# Fitting a minibinder to a putative restriction endonuclease domain

A lysine stands out on one helix of the target, a bacterial putative restriction endonuclease domain-containing protein. Set beside a run of leucines, it offers a binder both a greasy stem and a charged tip.

Target sequence: MIALTEHPQMTPEEYLEFEKTSDIKHEYIDGEIYSMAGTGGFHNIISGNLYILLRGKLGNSGCRTYFADMKVRLNEGRKFFYPDLLVTCDERDQPTNTYTDFPKVIVEVLSPSTASFDRGAKFGFYRSIPSLQEYILINSDTYLVECFRRQKEDMWLFQTYSGLEAIVG

Starting sequence of the 66-residue minibinder: RDPDFKMDAIYYKGYLIIFFKDEDGNTVLLIFSKDGNVIAEIIRTPDGDISMEVYDQEEFEEFLRQ

Predicted complex (target, then binder):
């Protein structure tokens, strides 16, 4: 593993200011930034199409959907991520903000290079967000969906669906 | 106010199917092609009435043959 910086840790405020003028996006973990250049996750056709339809169907519901460009802030600013798609239903998350604090649903469309991190460590970080109820991983290469649903505070149900019975409810 | 929202997703024969309830309580089912394009939207009301919009008729017919 190669560190992205050799310098003293960047504060959350320094990260947000740096990110305002950067030509590429960076995720932030405990003082370190990680470039998102060269990842395919930001131009995901699945996420883009889902965003358009969700925005139309949830437009008056009090929930907002964001695609690729909205950060999620975690742990009082110690971490910032850009999920492929997020849904927030909390009025404190305003569309004029550059980050959200209260995502309800996060969707990641996996690539081979990100699958291990998104399934493991990143989900570990997302679990600390009290508002988060679902974390959905879509792998279009292996045709696999993994759904993690919050039951209680730190209890999560892992589900994979097979067949059409899940749709009828 | 923090409304409930829940989304589910499965792969069926290489087609991604995503479903959720919309603001009116209808079940909305989105069917994606293997290339990630939406081929159909199926809506079921709480009373059981079903409507659909097909964006790609040929691909949807292929989906139905699965």
């Amino acid at each position: 593993m190669i560190a992205l910086t050799e310098h003293p840790q960047m504060t959350p405020e320094e990260y947000l200011e740096f990110e305002k003028t950067s030509d590429i996006k960076h995720e932030y973990i405990d003082g370190e930034i990680y470039s998102m250049a060269g990842t395919g996750g930001f131009h995901n056709i699945i996420s883009g199409n889902l965003y358009i339809l969700l925005r139309g169907k949830l437009g008056n519901s009090g929930c907002r959907t964001y695609f690729a460009d909205m950060k999620v802030r975690l742990n009082e600013g110690r971490k910032f991520f850009y999920p492929d798609l997020l849904v927030t239903c909390d009025e404190r998350d305003q569309p004029t903000n550059t980050y959200t604090d209260f995502p309800k649903v996060i969707v990641e469309v996996l690539s081979p290079s990100t699958a291990s991190f998104d399934r493991g460590a990143k989900f570990g970080f997302y679990r600390s967000i009290p508002s988060l109820q679902e974390y959905i991983l879509i792998n279009s290469d292996t045709y696999l969906v993994e759904c993690f649903r919050r039951q209680k505070e730190d209890m999560w149900l892992f589900q994979t669906y097979s067949g059409l019975e899940a749709i009828v409810g | 106010r923090d409304p409930d929202f829940k989304m589910d997703a499965i792969y069926y024969k290489g087609y991604l199917i995503i479903f959720f309830k919309d603001e009116d309580g209808n079940t909305v089912l989105l069917i994606f092609s293997k290339d990630g394009n939406v081929i159909a939207e199926i809506i079921r009301t709480p009373d059981g009435d079903i409507s659909m919009e097909v964006y790609d008729q040929e691909e949807f017919e292929e989906f139905l043959r699965q």

That lysine is target Lys57, and the site extends from its helix across neighbouring strands and loops. All structures and binding effects here are computed predictions, with no experimental measurement behind them. Each design makes replacements in the binder and is compared with the parent sequence, meaning the best design up to that point.

## The binder's first strand and the edges of the site

Q: Briefly, what do M7L and Y11I do to binding?

A: They are predicted to impair it. In the binder's opening loop, Leu7 trades target Leu50 for Leu54 and adds a backbone hydrogen bond to target Arg149. On the first strand, Ile11 keeps target Tyr143, Leu144 and Val145 but lacks the tyrosine's reach to Ile138 and Ser140. The missing ring may be the cost, though neither replacement is tested alone.

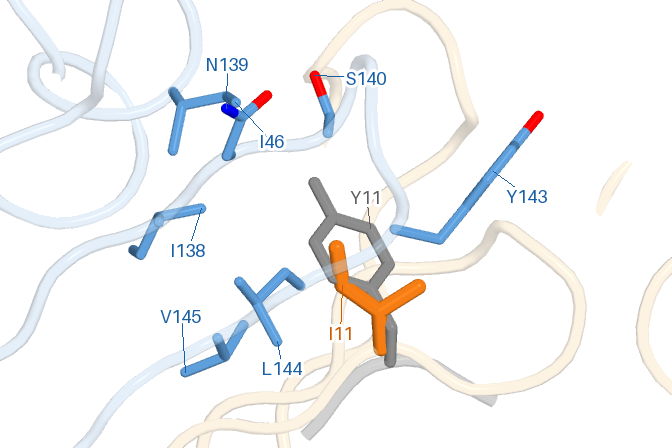
Y11I beside target Ile138, Ser140 and Tyr143, with the old side chain gray, the new one orange and target residues blue. Here and below, any dashes link polar atoms that lie close in one sampled model; the text counts only contacts that most of the models share.

Q: If D2N, I10F and Y11I were made, would the result be a stronger or weaker binder?

A: Much weaker, by prediction. Binder Asn2 removes a negative charge near target Asp90, but binder Phe10 gives up the packing against target Tyr161 and Ile167, and Ile11 again covers less than tyrosine. Changing two adjacent residues may unseat the strand.

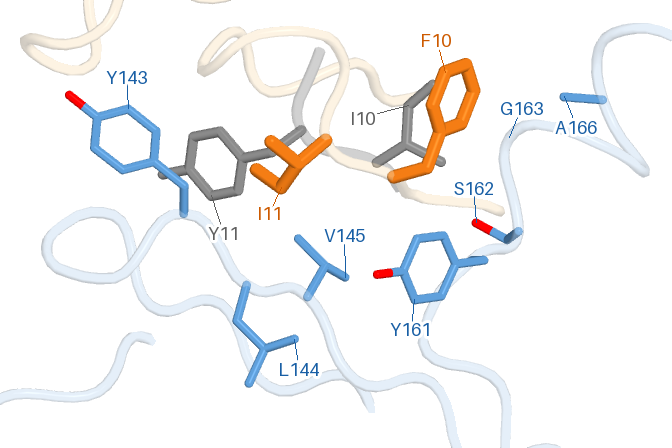
Y11I and I10F near target Tyr143, Val145 and Tyr161.

Q: Do Y11I, I31L and E41Q hurt binding?

A: Yes, they hurt predicted binding badly. Besides the reduced coverage at binder position 11, neutral Gln41 on the fourth strand cannot keep the salt bridge to target Lys57, and binder Ala9 leaves target Val145. Binder position 31 makes no lasting contact either way. Losses on both sides of the site probably add up.

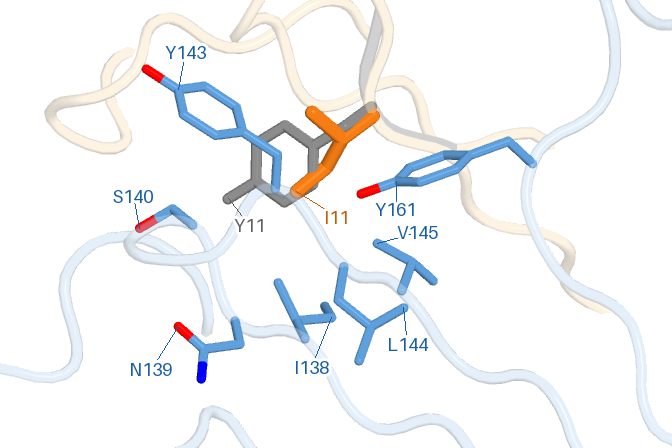
Y11I among target Ile138, Tyr143, Leu144 and Val145.

Q: Would ordering K6H, D35E and E41W give me a better binder than I have now?

A: No, a far worse one is expected, and it has no reliable placement on the target. In the parent sequence, Lys6 lies against target Arg149, Asp35 grazes target Ile45, and Glu41 pairs with target Lys57. Tryptophan cannot supply that charge pair, which is one possible cause.

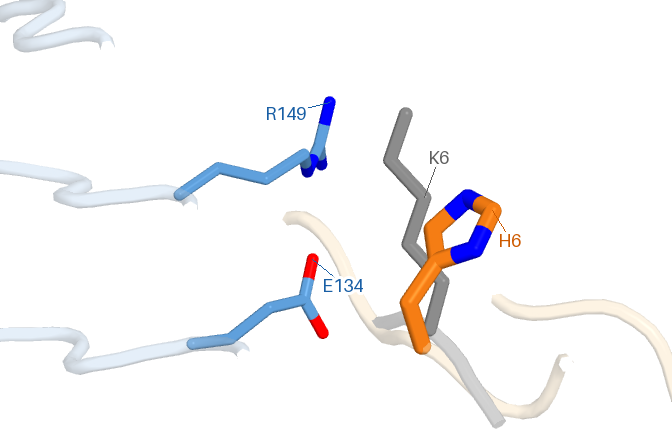
K6H beside target Glu134 and Arg149.

## The binder's sheet and the hydrophobic centre

Q: Are Y11F and I18W deleterious to binding of the target?

A: Yes, severely so in the prediction, which leaves the bound arrangement uncertain. Binder Ile18, on the second strand, normally rests on target Leu50, where tryptophan may be too bulky. Binder position 11 also loses its hydroxyl, and the two effects cannot be separated.

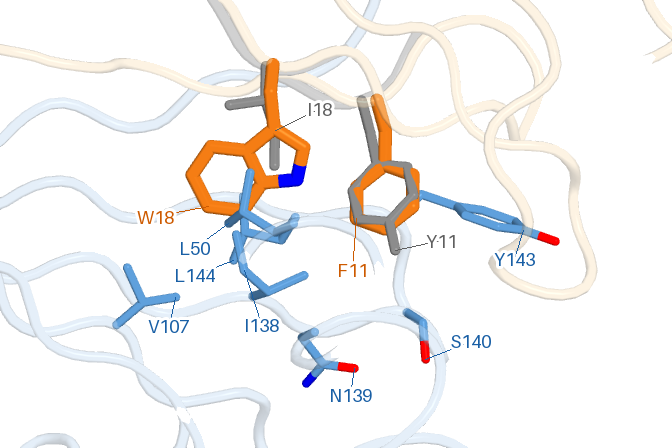
Y11F and I18W with target Leu50, Val107, Ile138 and Tyr143.

Q: In short, how do I10L and G36V affect binding?

A: They impair modelled binding. Binder Leu10 holds target Tyr161 but loses Ile167. In a binder loop, Val36 keeps the backbone hydrogen bond to target Asn49 and adds packing with Ile45 and Ile46. Given those gains, the contacts do not clearly explain the decline; valine may strain a loop that suits flexible glycine.

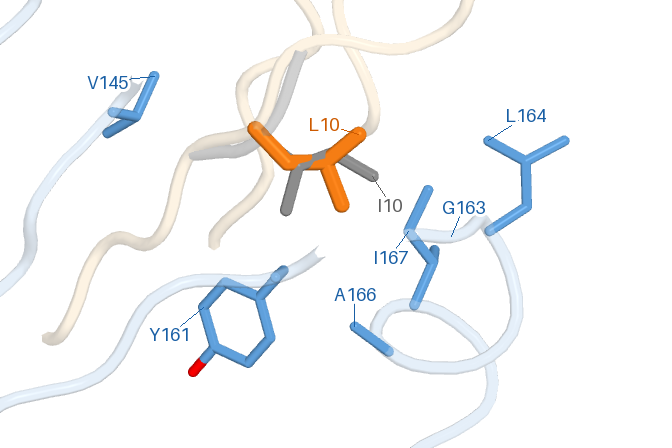
I10L near target Tyr161, Leu164 and Ile167.

Q: With K6M, L30R and D35S, would you call the binder stronger or weaker?

A: Far weaker, as computed, with no dependable binding position. Binder Leu30, on the third strand, ordinarily meets target Leu53. Arginine would bring a charge into that oily contact, a plausible penalty, although the two loop replacements may contribute.

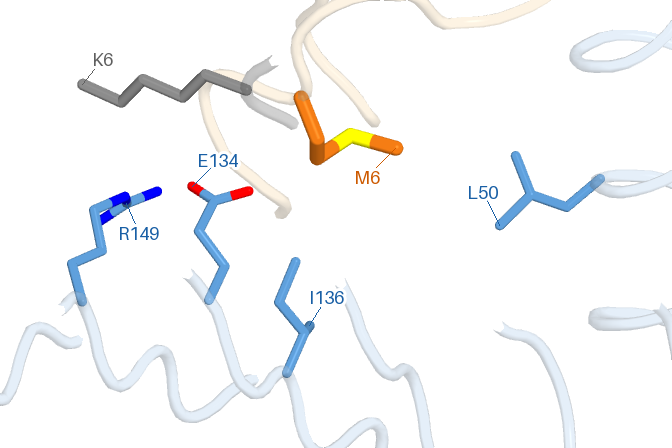
K6M, laid onto the parent's pose, near target Glu134, Ile136 and Arg149.

Q: Do Y12M and F20D harm the binder's hold?

A: Yes, predicted binding suffers greatly, and no convincing complex emerges. Binder Tyr12 has no stable target contact, whereas Phe20 lies against target Leu54 and Lys57. Aspartate might seem a partner for the lysine, but it is short and costly to bury, so it probably cannot stand in for the ring.

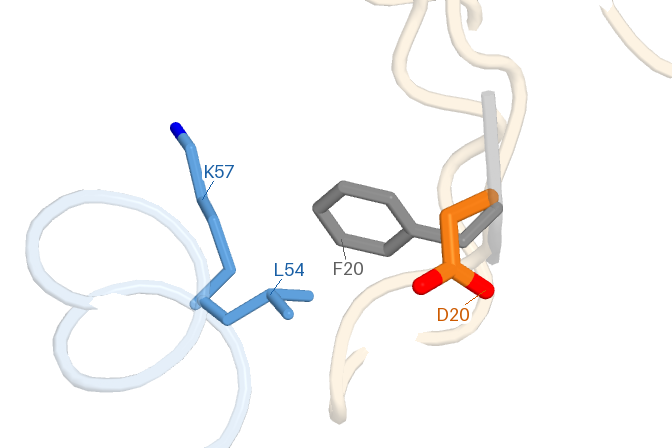
F20D, placed on the parent's pose, beside target Leu54 and Lys57.

Q: Would ordering Y11I with F19L get me a better binder?

A: No, a worse one is predicted. Binder Ile11 again misses target Ile138 and Ser140, while Leu19 on the second strand only brushes target Ile167, which the phenylalanine packs against. Both replacements exchange a ring for a smaller side chain, apparently leaving the surface less well covered.

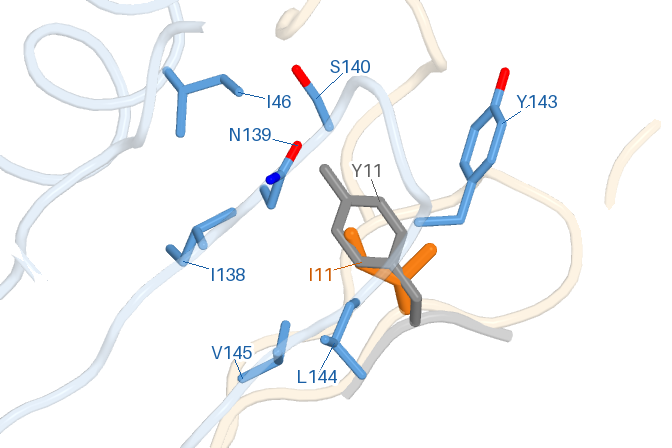
Y11I with target Ile46, Ile138, Ser140 and Val145.

## The opening loop and the strands that follow it

Q: Is the combination of D4E, K6I and E41D deleterious?

A: Yes, it is computed to be deleterious. Binder Ile6 removes a positive charge near target Arg149 but also the packing against it. Binder Asp41 preserves the salt bridge to target Lys57, Glu4 finds no steady partner, and binder Pro3 slips from target Gly62 and Cys89. A looser opening loop may outweigh any relief from repulsion.

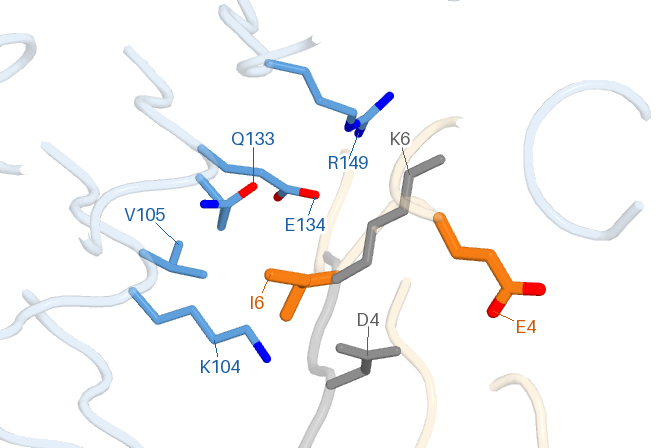
K6I and D4E near target Lys104, Glu134 and Arg149.

Q: Briefly, what becomes of binding with R1M, D2A and L16V?

A: It falls sharply in the prediction, and the binder cannot be placed with confidence. In the parent sequence, Arg1 skims target Cys89 and Glu91, Asp2 sits near target Asp90, and Leu16 on the second strand spans target Ile46 and Ile138. Valine may be too short for that span, though its effect is not isolated.

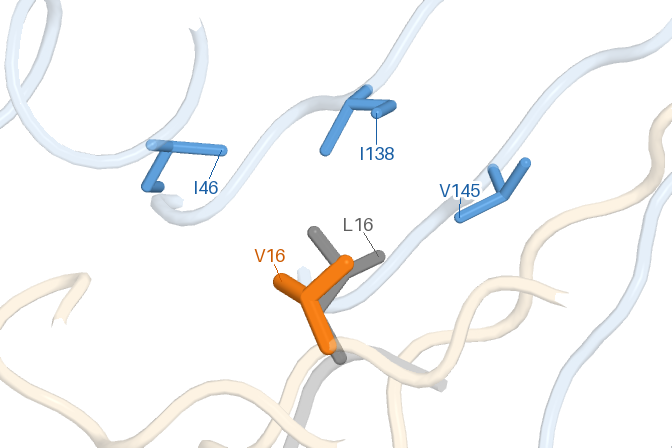
L16V beside target Ile46, Ile138 and Val145.

Q: If R1D, M7L and Y11L were made, would binding be stronger or weaker?

A: Much weaker, according to the model. Binder Leu11 loses target Ile138, Ser140 and Leu144 while gaining Tyr161, and binder Leu7 exchanges target Ile136 for Leu54. Binder Asp1 makes no lasting contact. Binder Ala9 and Leu16 also lose packing, suggesting a disturbance that spreads through the sheet.

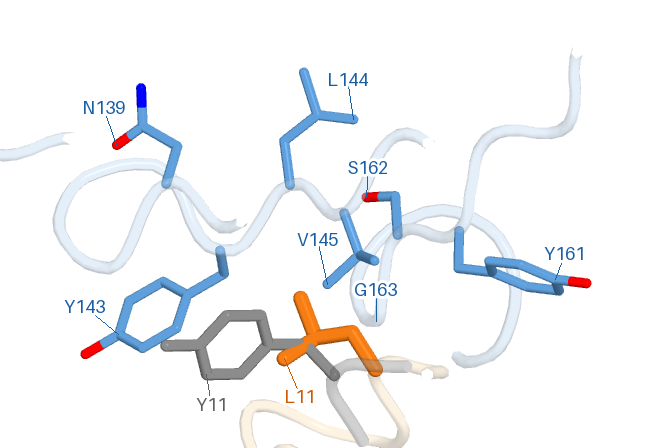
Y11L among target Tyr143, Val145 and Tyr161.

Q: Does the set K6N, M7H and I43D hurt binding?

A: Yes, the predicted harm is large, and the binding position becomes unclear. Binder Met7 normally nestles against target Leu50 and Ile136, a nonpolar spot likely to suit histidine poorly. The design also changes binder Lys6, beside target Arg149, and Ile43, at the fringe of target Lys57, so the cause may be shared.

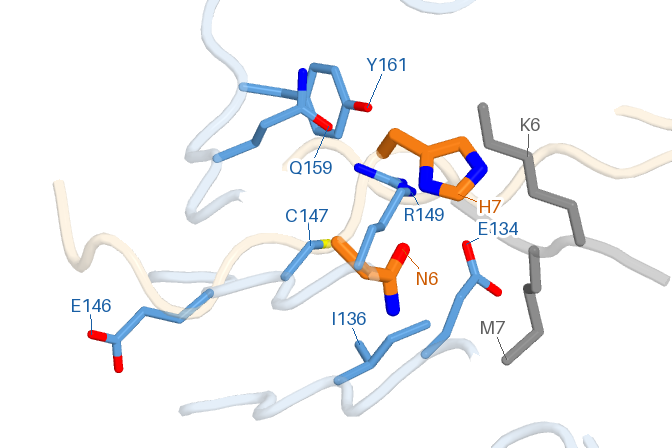
M7H and K6N, overlaid on the parent's pose, with target Glu134, Ile136 and Arg149.

## The end of the target's lysine-bearing helix

Q: Would an order for D4G and E23A give me a better binder?

A: No, a roughly equivalent one is predicted, so the parent sequence stays. In the loop after the binder's second strand, Ala23 gives up hydrogen bonds to the backbone of target Asn60 and Ser61 but still touches Ser61. Binder position 4 grazes target Lys104 either way. The glutamate's bonds may be worth little because water competes for them.

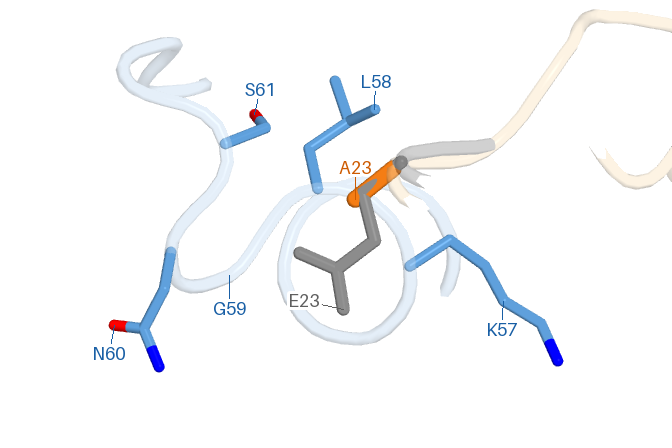
E23A beside target Lys57, Asn60 and Ser61.

Q: Are I18F and E23A deleterious to binding?

A: No, they are predicted to be advantageous, and both enter the parent sequence. Binder Phe18 keeps target Leu50 and also reaches Ile138, linking helix and strand. Binder Ala23 meets target Leu58 and Ser61 and forms a hydrogen bond between its backbone and that of Lys57. Since E23A also appears in a neutral design, better filling by Phe18 is a tempting explanation, but the pair may work together.

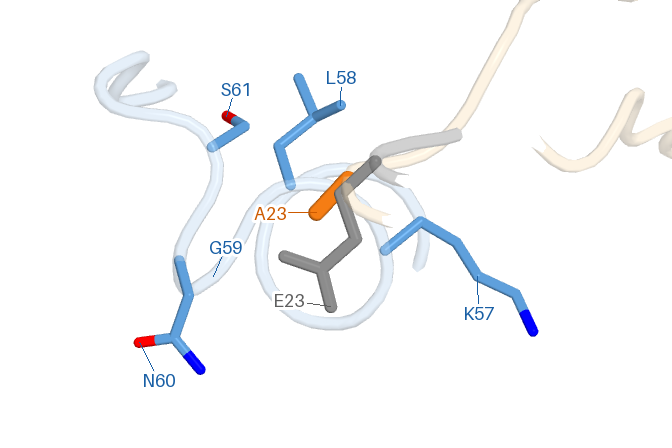
E23A with target Lys57, Leu58 and Ser61.

## From the binder's amino terminus into its first strand

Q: In brief, how do M7N, G14I and D35W bear on binding?

A: They greatly impair predicted binding, leaving no trustworthy pose. Binder Met7 now rests on target Leu50 and Leu54, which offer asparagine's amide no side-chain partner. Binder Gly14 and Asp35 only skim the target, but bulky replacements could also distort their loops.

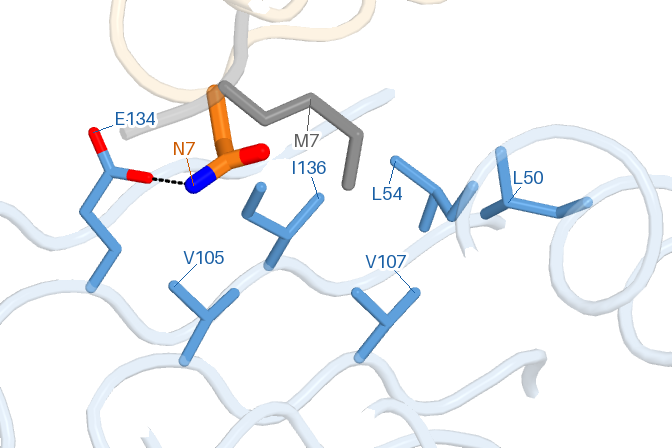
M7N near target Leu50, Leu54 and Ile136.

Q: If D2N, M7L and I10F were made, would you call the result stronger or weaker?

A: Stronger, by prediction, and this becomes the parent sequence. Binder Asn2 packs against target Cys89 and Asp90 and hydrogen bonds to the latter, where aspartate has no steady contact. Binder Leu7 moves from target Leu50 and Leu54 to Ile136 while retaining its backbone bonds. Binder Phe10 extends beyond target Tyr161 to Leu164 and Ile167.

All three replacements appear earlier in designs predicted to be weaker, each of which also replaces binder Tyr11. Keeping that tyrosine may let the strand seat Phe10 properly, although the parent sequence differs too.

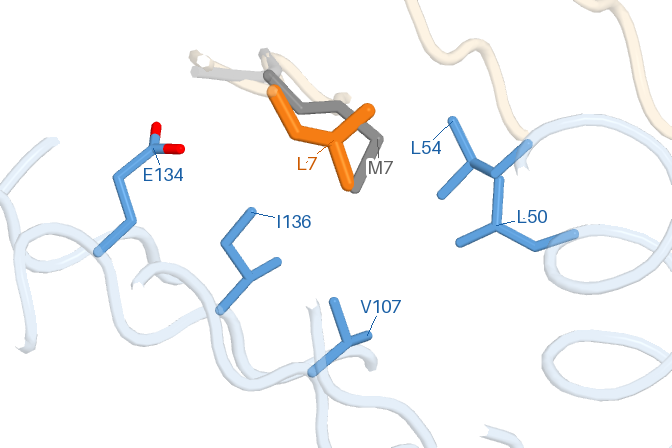
M7L among target Leu50, Leu54, Glu134 and Ile136.

Q: Do P3L, F5G and F10M hurt binding?

A: Yes, computed binding drops steeply. Binder Leu3 loses the proline's contacts with target Gly62, Cys63 and Cys89. Binder Gly5 vacates the pocket of target Leu54, Leu58, Val87 and Val105. Since binder Met10 still reaches target Tyr161 and Ile167, the loop replacements seem the likelier cause.

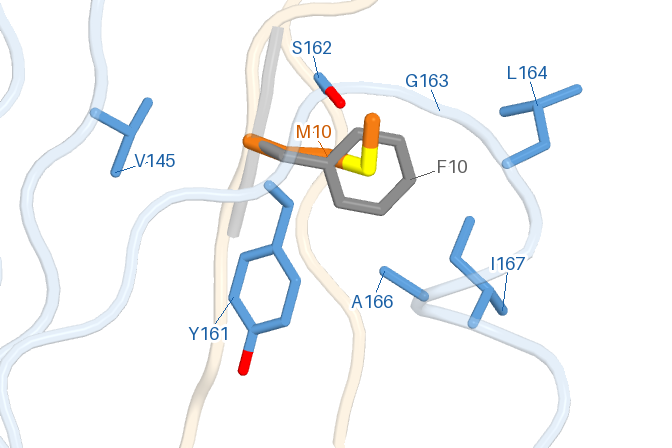
F10M near target Tyr161, Gly163, Leu164 and Ile167.

Q: Would ordering L7Y, A9L and Y11W improve on the binder I have now?

A: No, a far worse binder is expected, with no well-defined placement. In the parent sequence, Leu7 meets target Ile136, Ala9 meets target Val145, and Tyr11 covers the patch around target Tyr143. Enlarging all three probably crowds an already close fit.

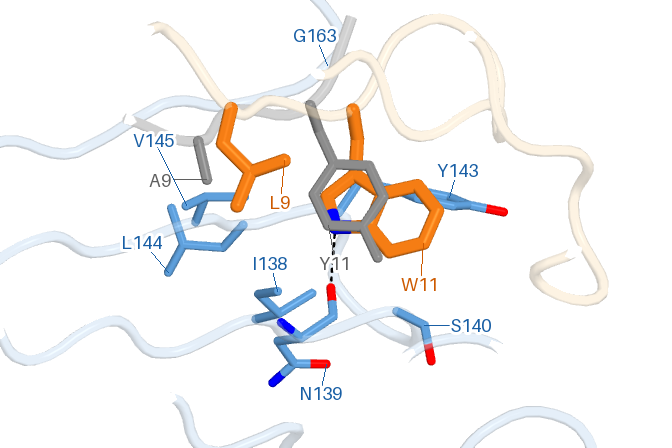
Y11W and A9L beside target Ile138, Tyr143 and Val145.

## The whole interface

The best design carries I18F and E23A together with D2N, M7L and I10F. It is predicted to bind far better than the starting sequence, and its interface is modelled with confidence.

Final sequence: RNPDFKLDAFYYKGYLIFFFKDADGNTVLLIFSKDGNVIAEIIRTPDGDISMEVYDQEEFEEFLRQ

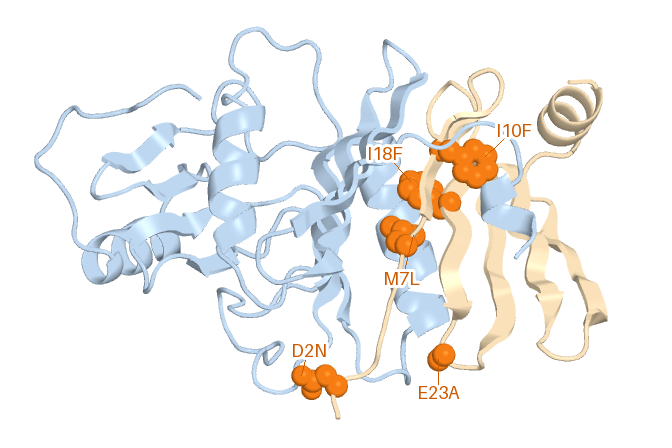
The whole final complex, with the target pale blue, the binder pale orange and side chains that differ from the start as orange spheres.

The predictions favor a closely fitted hydrophobic face rich in aromatic rings. Binder Phe5 fills the pocket by target Leu58 and Val87, Phe10 covers target Tyr161 and Ile167, Phe18 joins target Leu50 to Ile138, and Phe20 lies along target Leu54 and Lys57. Tyrosine is preferred at binder position 11: every design that replaces it fares worse, though always with other replacements present. Binder Pro3, Leu7, Ala9, Leu16 and Leu30 supply the smaller nonpolar pieces.

Around the rim, they favor a neutral hydrogen-bonding side chain at binder position 2 near target Asp90 and an acid at binder position 41 for target Lys57, while alanine suffices at binder position 23. They argue against polar or charged side chains at binder positions 7, 20 and 30, against shrinking positions 5, 11 and 16, and against oversized ones, such as tryptophan at 11 or 18, where the fit is already close.